Mutations in a nanobody designed against a MuDR transposase N-terminal domain protein

The target was a transposase MuDR N-terminal domain-containing protein, possibly represented by just one of its domains. The site was a stretch of beta strands with their adjoining loops, and the binder was a 122-residue nanobody. All structures and binding outcomes described here came from computer prediction, not from measurement.

Target sequence: MSSKLIFDFYYGEGNVRCGQNGVDLSEFKCMARGIARAAERSFEAVCNWLIRGFRIDPQTHGLTINAMVSREPIGYFWELMPIDCTDIWRRYVEMACERCWPLAILVHVYEKGNT

Starting nanobody: QVQLVESGGGLVQAGGSLRLSCAASGSVSSIFYMGWYRQAPGKQRELVAVIDRDGYTIYADSVEGRSTISSDNAKNTVYLQLSSLKPEDTAVYYCNARLRPYINGAPSYQYWGQGTQVTVSS

Modelled complex:
Amino acid sequence: MSSKLIFDFYYGEGNVRCGQNGVDLSEFKCMARGIARAAERSFEAVCNWLIRGFRIDPQTHGLTINAMVSREPIGYFWELMPIDCTDIWRRYVEMACERCWPLAILVHVYEKGNT
Amino acid sequence: QVQLVESGGGLVQAGGSLRLSCAASGSVSSIFYMGWYRQAPGKQRELVAVIDRDGYTIYADSVEGRSTISSDNAKNTVYLQLSSLKPEDTAVYYCNARLRPYINGAPSYQYWGQGTQVTVSS
Repeated sequence: MSSKLIFDFYYGEGNVRCGQNGVDLSEFKCMARGIARAAERSFEAVCNWLIRGFRIDPQTHGLTINAMVSREPIGYFWELMPIDCTDIWRRYVEMACERCWPLAILVHVYEKGNT
Repeated sequence: QVQLVESGGGLVQAGGSLRLSCAASGSVSSIFYMGWYRQAPGKQRELVAVIDRDGYTIYADSVEGRSTISSDNAKNTVYLQLSSLKPEDTAVYYCNARLRPYINGAPSYQYWGQGTQVTVSS
């Protein structure tokens, strides 16, 4: 049975802040989106899906993603972990599901060639 | 704290329809989205549908085209209309409310209702 997993994507203009429970993403916009068979997808496939969903022009802009993770299995103090390859993406999805964590992803869109 | 109260379950013949309701009360301003999960005997709890405050909806593939989730934000209530019901839809249906994690310092990021039984007979 393929189950669709719901991800909470944080995006837009905002600052990552540190609060009582670790990373605080309250300045960002947030949207929920379903991804079927998320743990089977490659990182490239996930990024292409996000590029289409955010209507990003890949010739001028790129994106990075960071997942909210916790050192403790219960999930009380949160940190950002970069996801940059399929192995890390799949391990994150499996771990978050096993621990019943929210699947929270910070999406950062940047202009290529600007410094 | 958020409390969720489901209603509308029952026995229905195959091909029939039901409308489930879930009313949220308590600290409802922190709710990011609400929805429905179901659990059949011997199976894991699975997504049915969710809706956010802007009306965006997500459906499991197994019920897409046969279900409609909607909301009345003034009453903090969500509805799940099930149609063309099959015996395979027999399950306990649970309302779920998901809060934005990390905003209010609360340790809990979701709440569950007690469940309402839906039984589809042939």

Numbering runs sequentially along each chain and follows no antibody scheme. In the starting model, binder Tyr33, Leu47, Val50 and Ile58 surrounded target Ile6. Binder Tyr33 also hydrogen-bonded to target Asp8, binder Asp61 formed a salt bridge with target Lys4, and CDR3 reached target Ser26, Met68, Trp78 and Pro102. Each variant was made from, and compared with, the best design so far, called the reference.

G105S, placed in the starting design, seemed inconsequential for predicted binding. Gly105 in CDR3 had only grazed target Asn21. The serine rested against target Tyr76, and binder Tyr102 gained contact with target Leu25, but these additions brought no clear benefit and the glycine was kept.

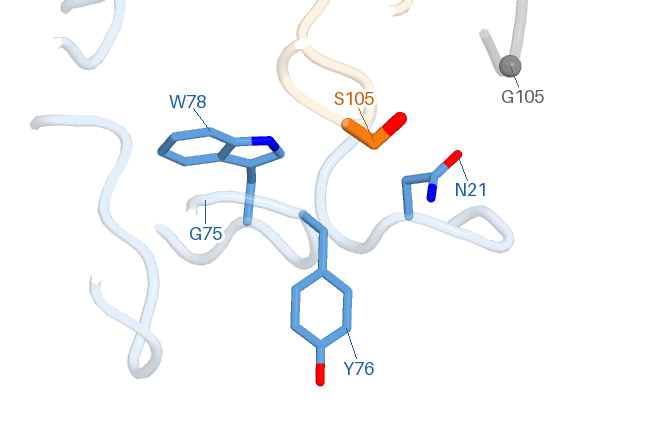
G105S near target Asn21, Tyr76 and Trp78, with the old binder overlaid on the new pose, the old side chain gray, the new one orange and target residues blue. The close-ups each come from a single predicted structure, whose polar contacts are dashed; the text counts only contacts that most of the models share.

I58L was predicted to be severely detrimental to binding. Ile58 in CDR2 had nestled against target Ile6, Ala32, Arg33 and Gly34, and with leucine the nanobody could not be placed reliably. The two side chains are alike in size and hydrophobicity, so this strand surface may have required isoleucine's branching close to the backbone. Ile58 stayed.

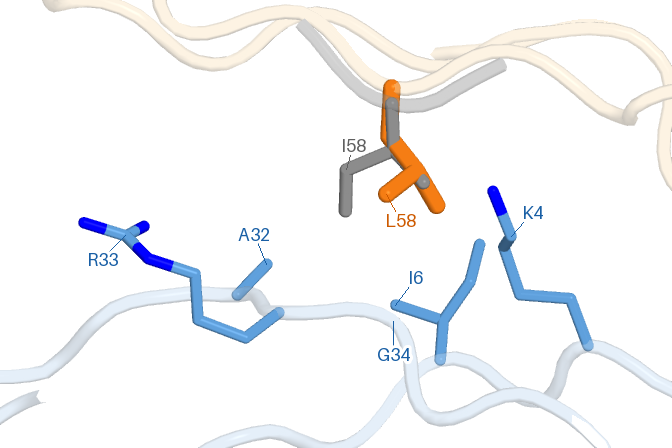
I58L with target Ile6, Ala32, Arg33 and Gly34.

Judged against the reference, the Y56W variant's modelled hold on the target was far looser. Tyr56 in CDR2 had lain against target Arg33, a common pairing for an aromatic ring. The larger indole may not have fitted, although the variant gave no trustworthy pose in which to check this. It was dropped.

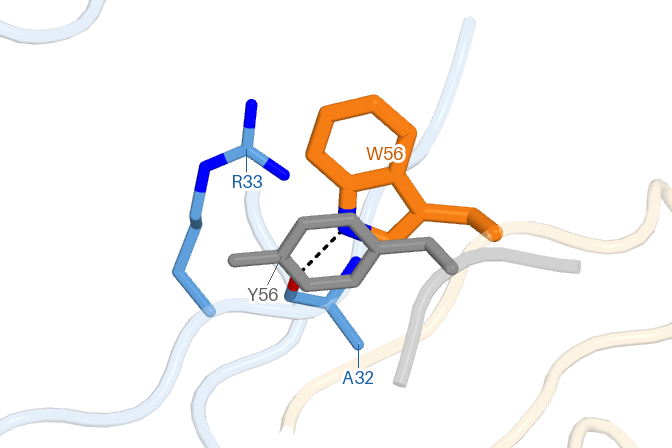
Y56W beside target Ala32 and Arg33.

The model indicated that P101L strengthened the interface. Pro101 in CDR3 had touched only target Pro102. Leucine kept that contact, reached target Met68 and Trp78, and hydrogen-bonded through its backbone to target Tyr10, while binder Arg98 gained contact with target Pro102. A longer nonpolar side chain plausibly suited this hydrophobic patch, and removing the proline ring may also have freed the backbone. The P101L variant became the reference.

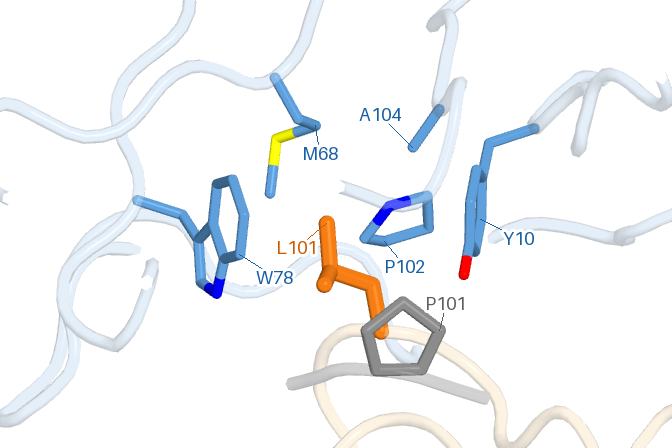
P101L with target Tyr10, Met68, Trp78 and Pro102.

Y33S was classed by the prediction as affinity-reducing. Tyr33 in CDR1 had contacted target Ile6, Asp8 and Ala32, with a hydrogen bond to the aspartate. Serine only brushed target Ala32, and the nanobody shifted. Its hydroxyl probably sat too near the backbone to reach the carboxylate, and the mutation was not kept.

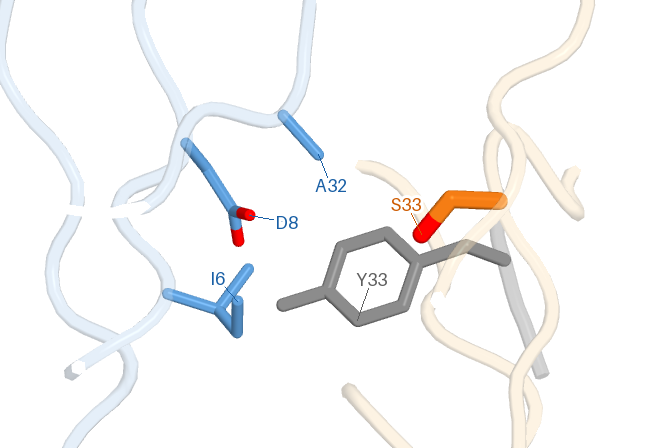
Y33S with target Ile6, Asp8 and Ala32.

In the P101L reference, Y102P appeared to make little difference to predicted binding. Tyr102 in CDR3 had lain along target Asn21, Val23 and Asp24, and proline settled against target Val23, Asp24 and Leu25. Binder Asp61 gained a hydrogen bond to target Ser2, while packing was lost between binder Tyr33 and target Asp8 and between binder Leu101 and target Met68. The gains and losses may have cancelled, and the reference stood.

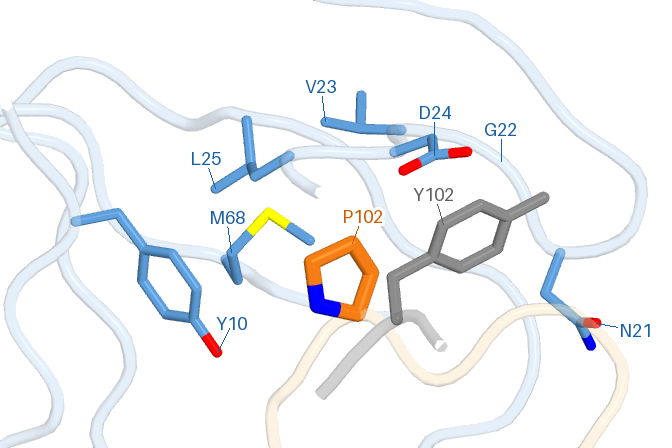
Y102P with target Asn21, Val23, Asp24 and Leu25.

Applied to this binder, Y102T was predicted to be neutral for binding. Threonine contacted target Asp24 and Leu25 in place of Asn21, Val23 and Asp24. Together with the proline result, this suggested that the position did not need an aromatic ring in this pose. Tyr102 was retained.

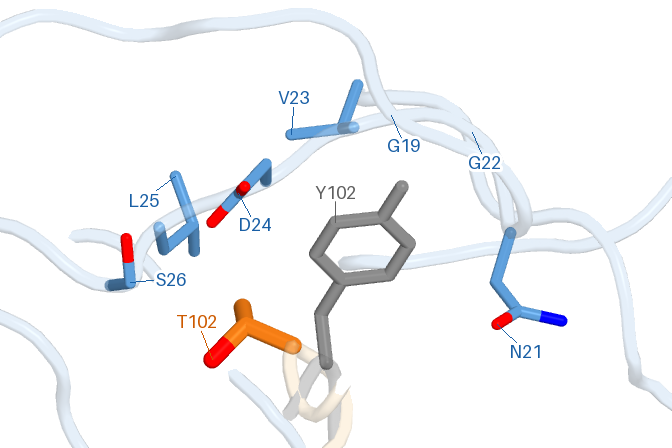
Y102T with target Asn21, Val23, Asp24 and Leu25.

The G105A variant's computed grip was neither firmer nor looser than that of the reference. Like the glycine before it, alanine at this CDR3 position only skimmed target Asn21. The added methyl group apparently found nothing useful to do and was not carried forward.

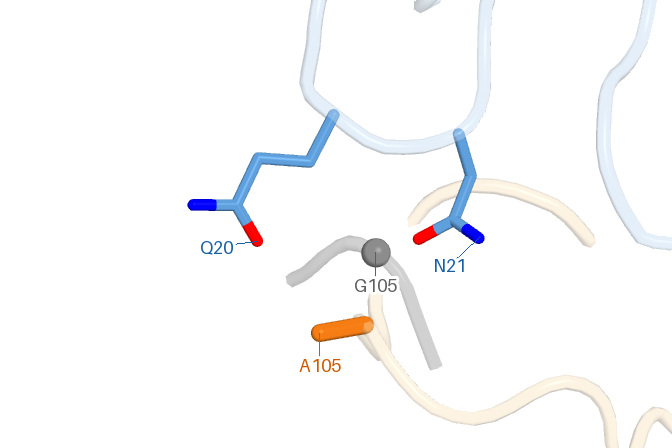
G105A near target Gln20 and Asn21.

According to the model, R98Y greatly weakened the interface. Arg98 in CDR3 had leaned on target Pro102, and no dependable pose emerged with tyrosine. That contact alone did not explain so large a loss, though the arginine's charge or its support of the loop may have mattered. Arg98 stayed.

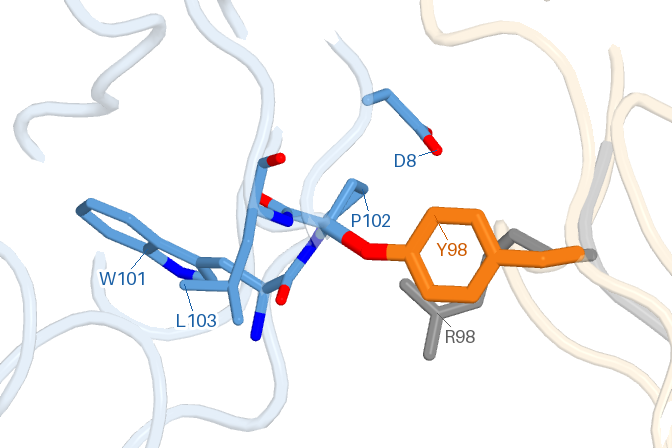
R98Y with target Asp8, Trp101 and Pro102.

The prediction marked R100S as strongly affinity-reducing. Arg100 in CDR3 had hydrogen-bonded to the backbone of target Leu25 and Phe28 and rested on target Cys30, whereas serine made only a glancing contact with target Tyr10. Arginine can donate hydrogen bonds to several carbonyls from the end of a long side chain, an anchor that serine presumably could not replace. The variant was discarded.

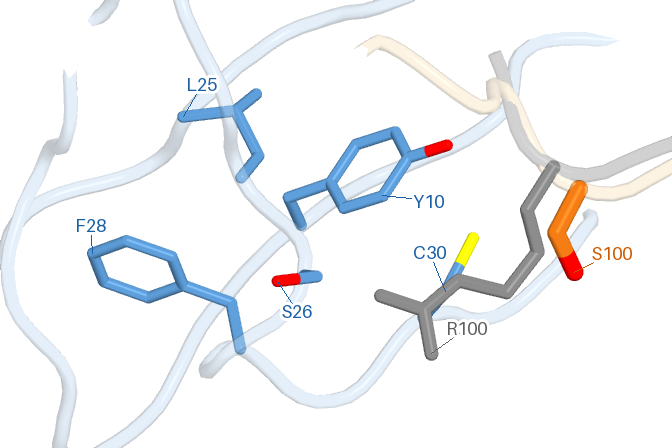
R100S with target Tyr10, Leu25, Phe28 and Cys30.

F32Y seemed unfavorable to modelled binding. Phe32 in CDR1 had covered target Asp8, Cys30, Met31 and Ala32. Tyrosine kept the first two contacts and hydrogen-bonded to the backbone of target Ala32, but lost the remaining packing. The new bond may not have repaid that loss and the cost of burying a hydroxyl, and Phe32 remained.

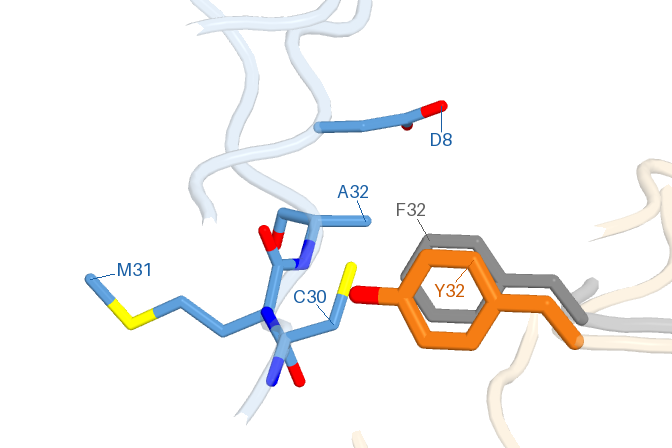
F32Y with target Asp8, Cys30, Met31 and Ala32.

Y33R was predicted to be beneficial for binding. The CDR1 tyrosine's packing against target Ile6, Asp8 and Ala32, along with its hydrogen bond, gave way to a salt bridge with target Asp8, and the pose shifted. Binder Arg100 gained a main-chain hydrogen bond with target Leu25 and contact with target Ser26, and binder Leu101 met target Asp24. Binder Phe32, Ile58 and Arg98 lost their contacts with target Met31, Gly34 and Pro102, respectively. Since serine had fared worse here, reaching the aspartate seemed important, and reaching it with a positive charge better still. P101L/Y33R became the reference.

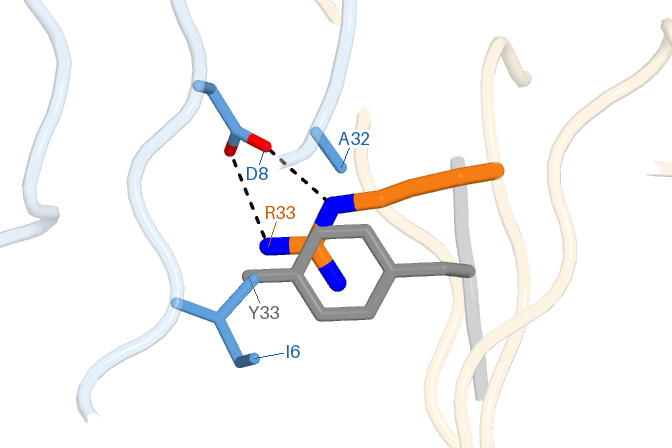
Y33R with target Ile6, Asp8 and Ala32.

Against this new reference, the Y102A variant's predicted hold was looser. By now binder Tyr102 sat among target Tyr10, Val23, Met68, Trp78, Pro102 and Ala104, hydrogen-bonding to Tyr10 and pairing its backbone with that of Val23. Alanine scarcely reached target Asp24 and Ser26, the pose moved, and binder Arg100 lost contacts with target Tyr10, Leu25 and Ser26. Gains elsewhere, including binder Arg33 against target Ile6, did not compensate. Proline and threonine had been tolerated in the earlier pose, so the ring probably became valuable once it occupied this largely hydrophobic pocket. Tyr102 was kept.

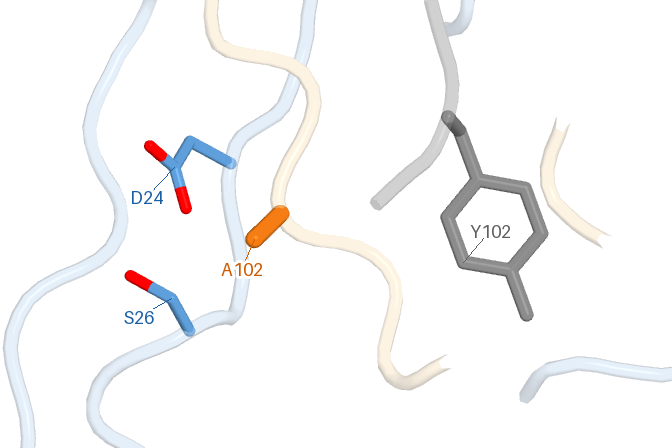
Y102A near target Asp24 and Ser26, with the old binder overlaid on the new pose.

In the model, G105D weakened the interface. Binder Gly105 now shared a main-chain hydrogen bond with target Tyr76, whereas aspartate merely grazed target Asn21. The nanobody shifted, and although binder Arg98 regained target Pro102, binder Arg100 again lost contacts with target Tyr10, Leu25 and Ser26. Serine and alanine had been neutral earlier, so the cause could have been the charge, the loop's closer fit in this reference, or both. The glycine stayed.

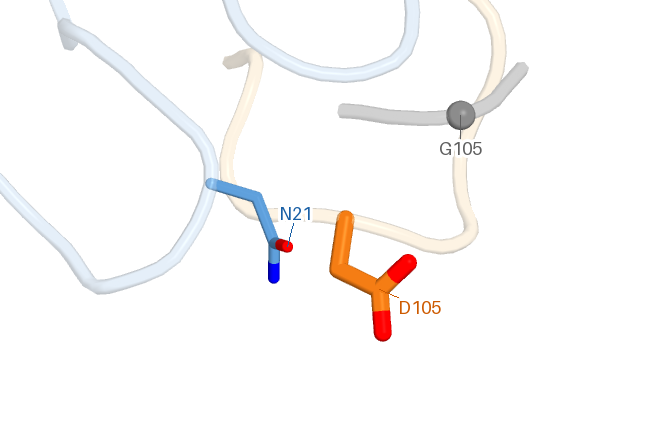
G105D near target Asn21, with the old binder overlaid on the new pose.

R100W was computed to be sharply affinity-reducing. Binder Arg100 had lain against target Tyr10 and Ser26 and hydrogen-bonded to the backbone of target Leu25, Ser26 and Phe28. With tryptophan, the model found no convincing placement. Both a small polar residue and a large aromatic one had now fared badly, which pointed to arginine's reach and hydrogen bonding rather than bulk alone. The reference was unchanged.

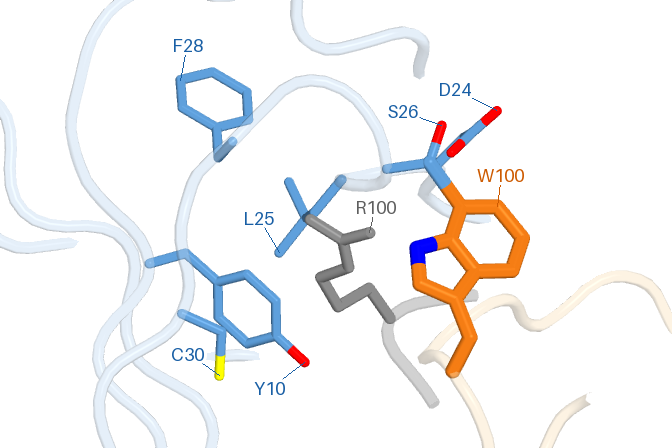
R100W with target Tyr10, Leu25, Ser26 and Phe28.

N104G, placed in the reference, appeared unfavorable to predicted binding. Asn104 in CDR3 had hydrogen-bonded to the backbone of target Gln20 and Trp78, paired its main chain with target Asn21, and packed against target Asn21 and Phe77. Glycine made only faint contact with target Asn21, Gly22 and Val23. Binder Ile58 and Tyr102 picked up contacts, but binder Arg100 lost part of its anchorage. The amide had probably bridged two separate segments of the target, and it was retained.

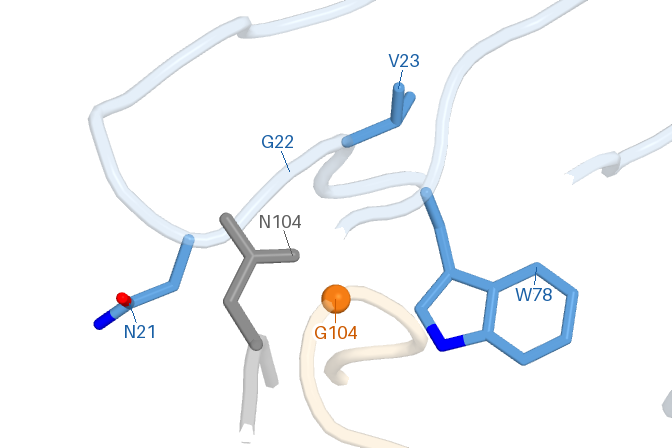
N104G with target Asn21, Gly22, Val23 and Trp78, with the old binder overlaid on the new pose.

N104S was predicted to be detrimental to binding. Serine replaced the asparagine's network with no lasting target contact, and neighboring binder Ile103 lost its backbone hydrogen bond to target Trp78. Polarity alone was apparently insufficient without the amide's length and its ability to both donate and accept hydrogen bonds. The mutation was not adopted.

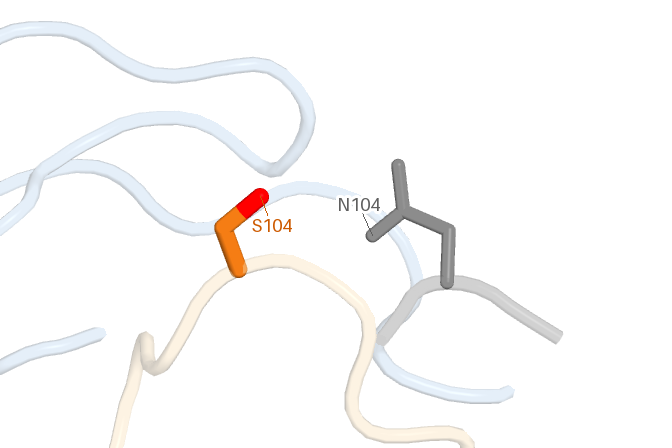
N104S, with no target residue close enough to be drawn.

The best design overall was P101L/Y33R, which was predicted to bind far better than the starting nanobody and had a confidently modelled interface.

Final nanobody: QVQLVESGGGLVQAGGSLRLSCAASGSVSSIFRMGWYRQAPGKQRELVAVIDRDGYTIYADSVEGRSTISSDNAKNTVYLQLSSLKPEDTAVYYCNARLRLYINGAPSYQYWGQGTQVTVSS

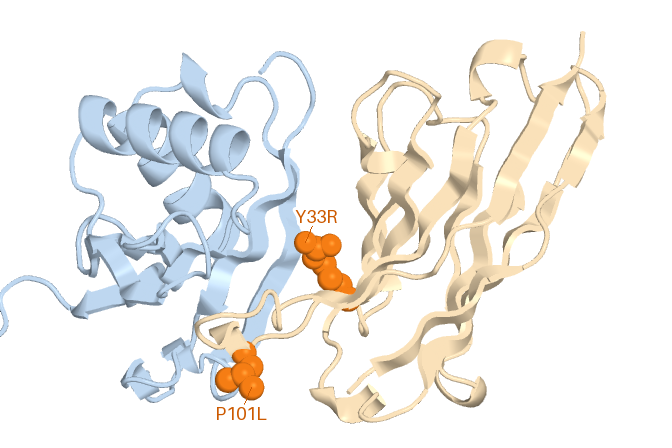
The whole final complex, with the target pale blue, the binder pale orange and the P101L/Y33R side chains as orange spheres.

Along the target's strands, the predictions favored positive charge opposite Asp8, where binder Arg33 and Arg98 both formed salt bridges in the final model. They also favored closely fitted packing, with binder Phe32 on target Asp8 and Cys30, binder Tyr56 on target Arg33, and binder Ile58 on target Ile6, Ala32 and Arg33. The contacts of binder Leu47 with target Ile6, and of binder Tyr59 and Asp61 with target Lys4, persisted but were never tested.

In CDR3, the predictions favored arginine at 100 to bond with the target backbone around Leu25 to Phe28, leucine over proline at 101, tyrosine at 102 for the pocket by target Tyr10, Met68 and Trp78, and asparagine at 104 to link target Gln20 and Trp78. Nothing tried at 105 improved on glycine. They argued against shortening binder residues 33, 100, 104 or, in the final pose, 102, against exchanging Arg98 or Arg100 for an aromatic residue, and against aspartate at 105. Even the conservative mutations F32Y, Y56W and I58L were predicted to cost binding.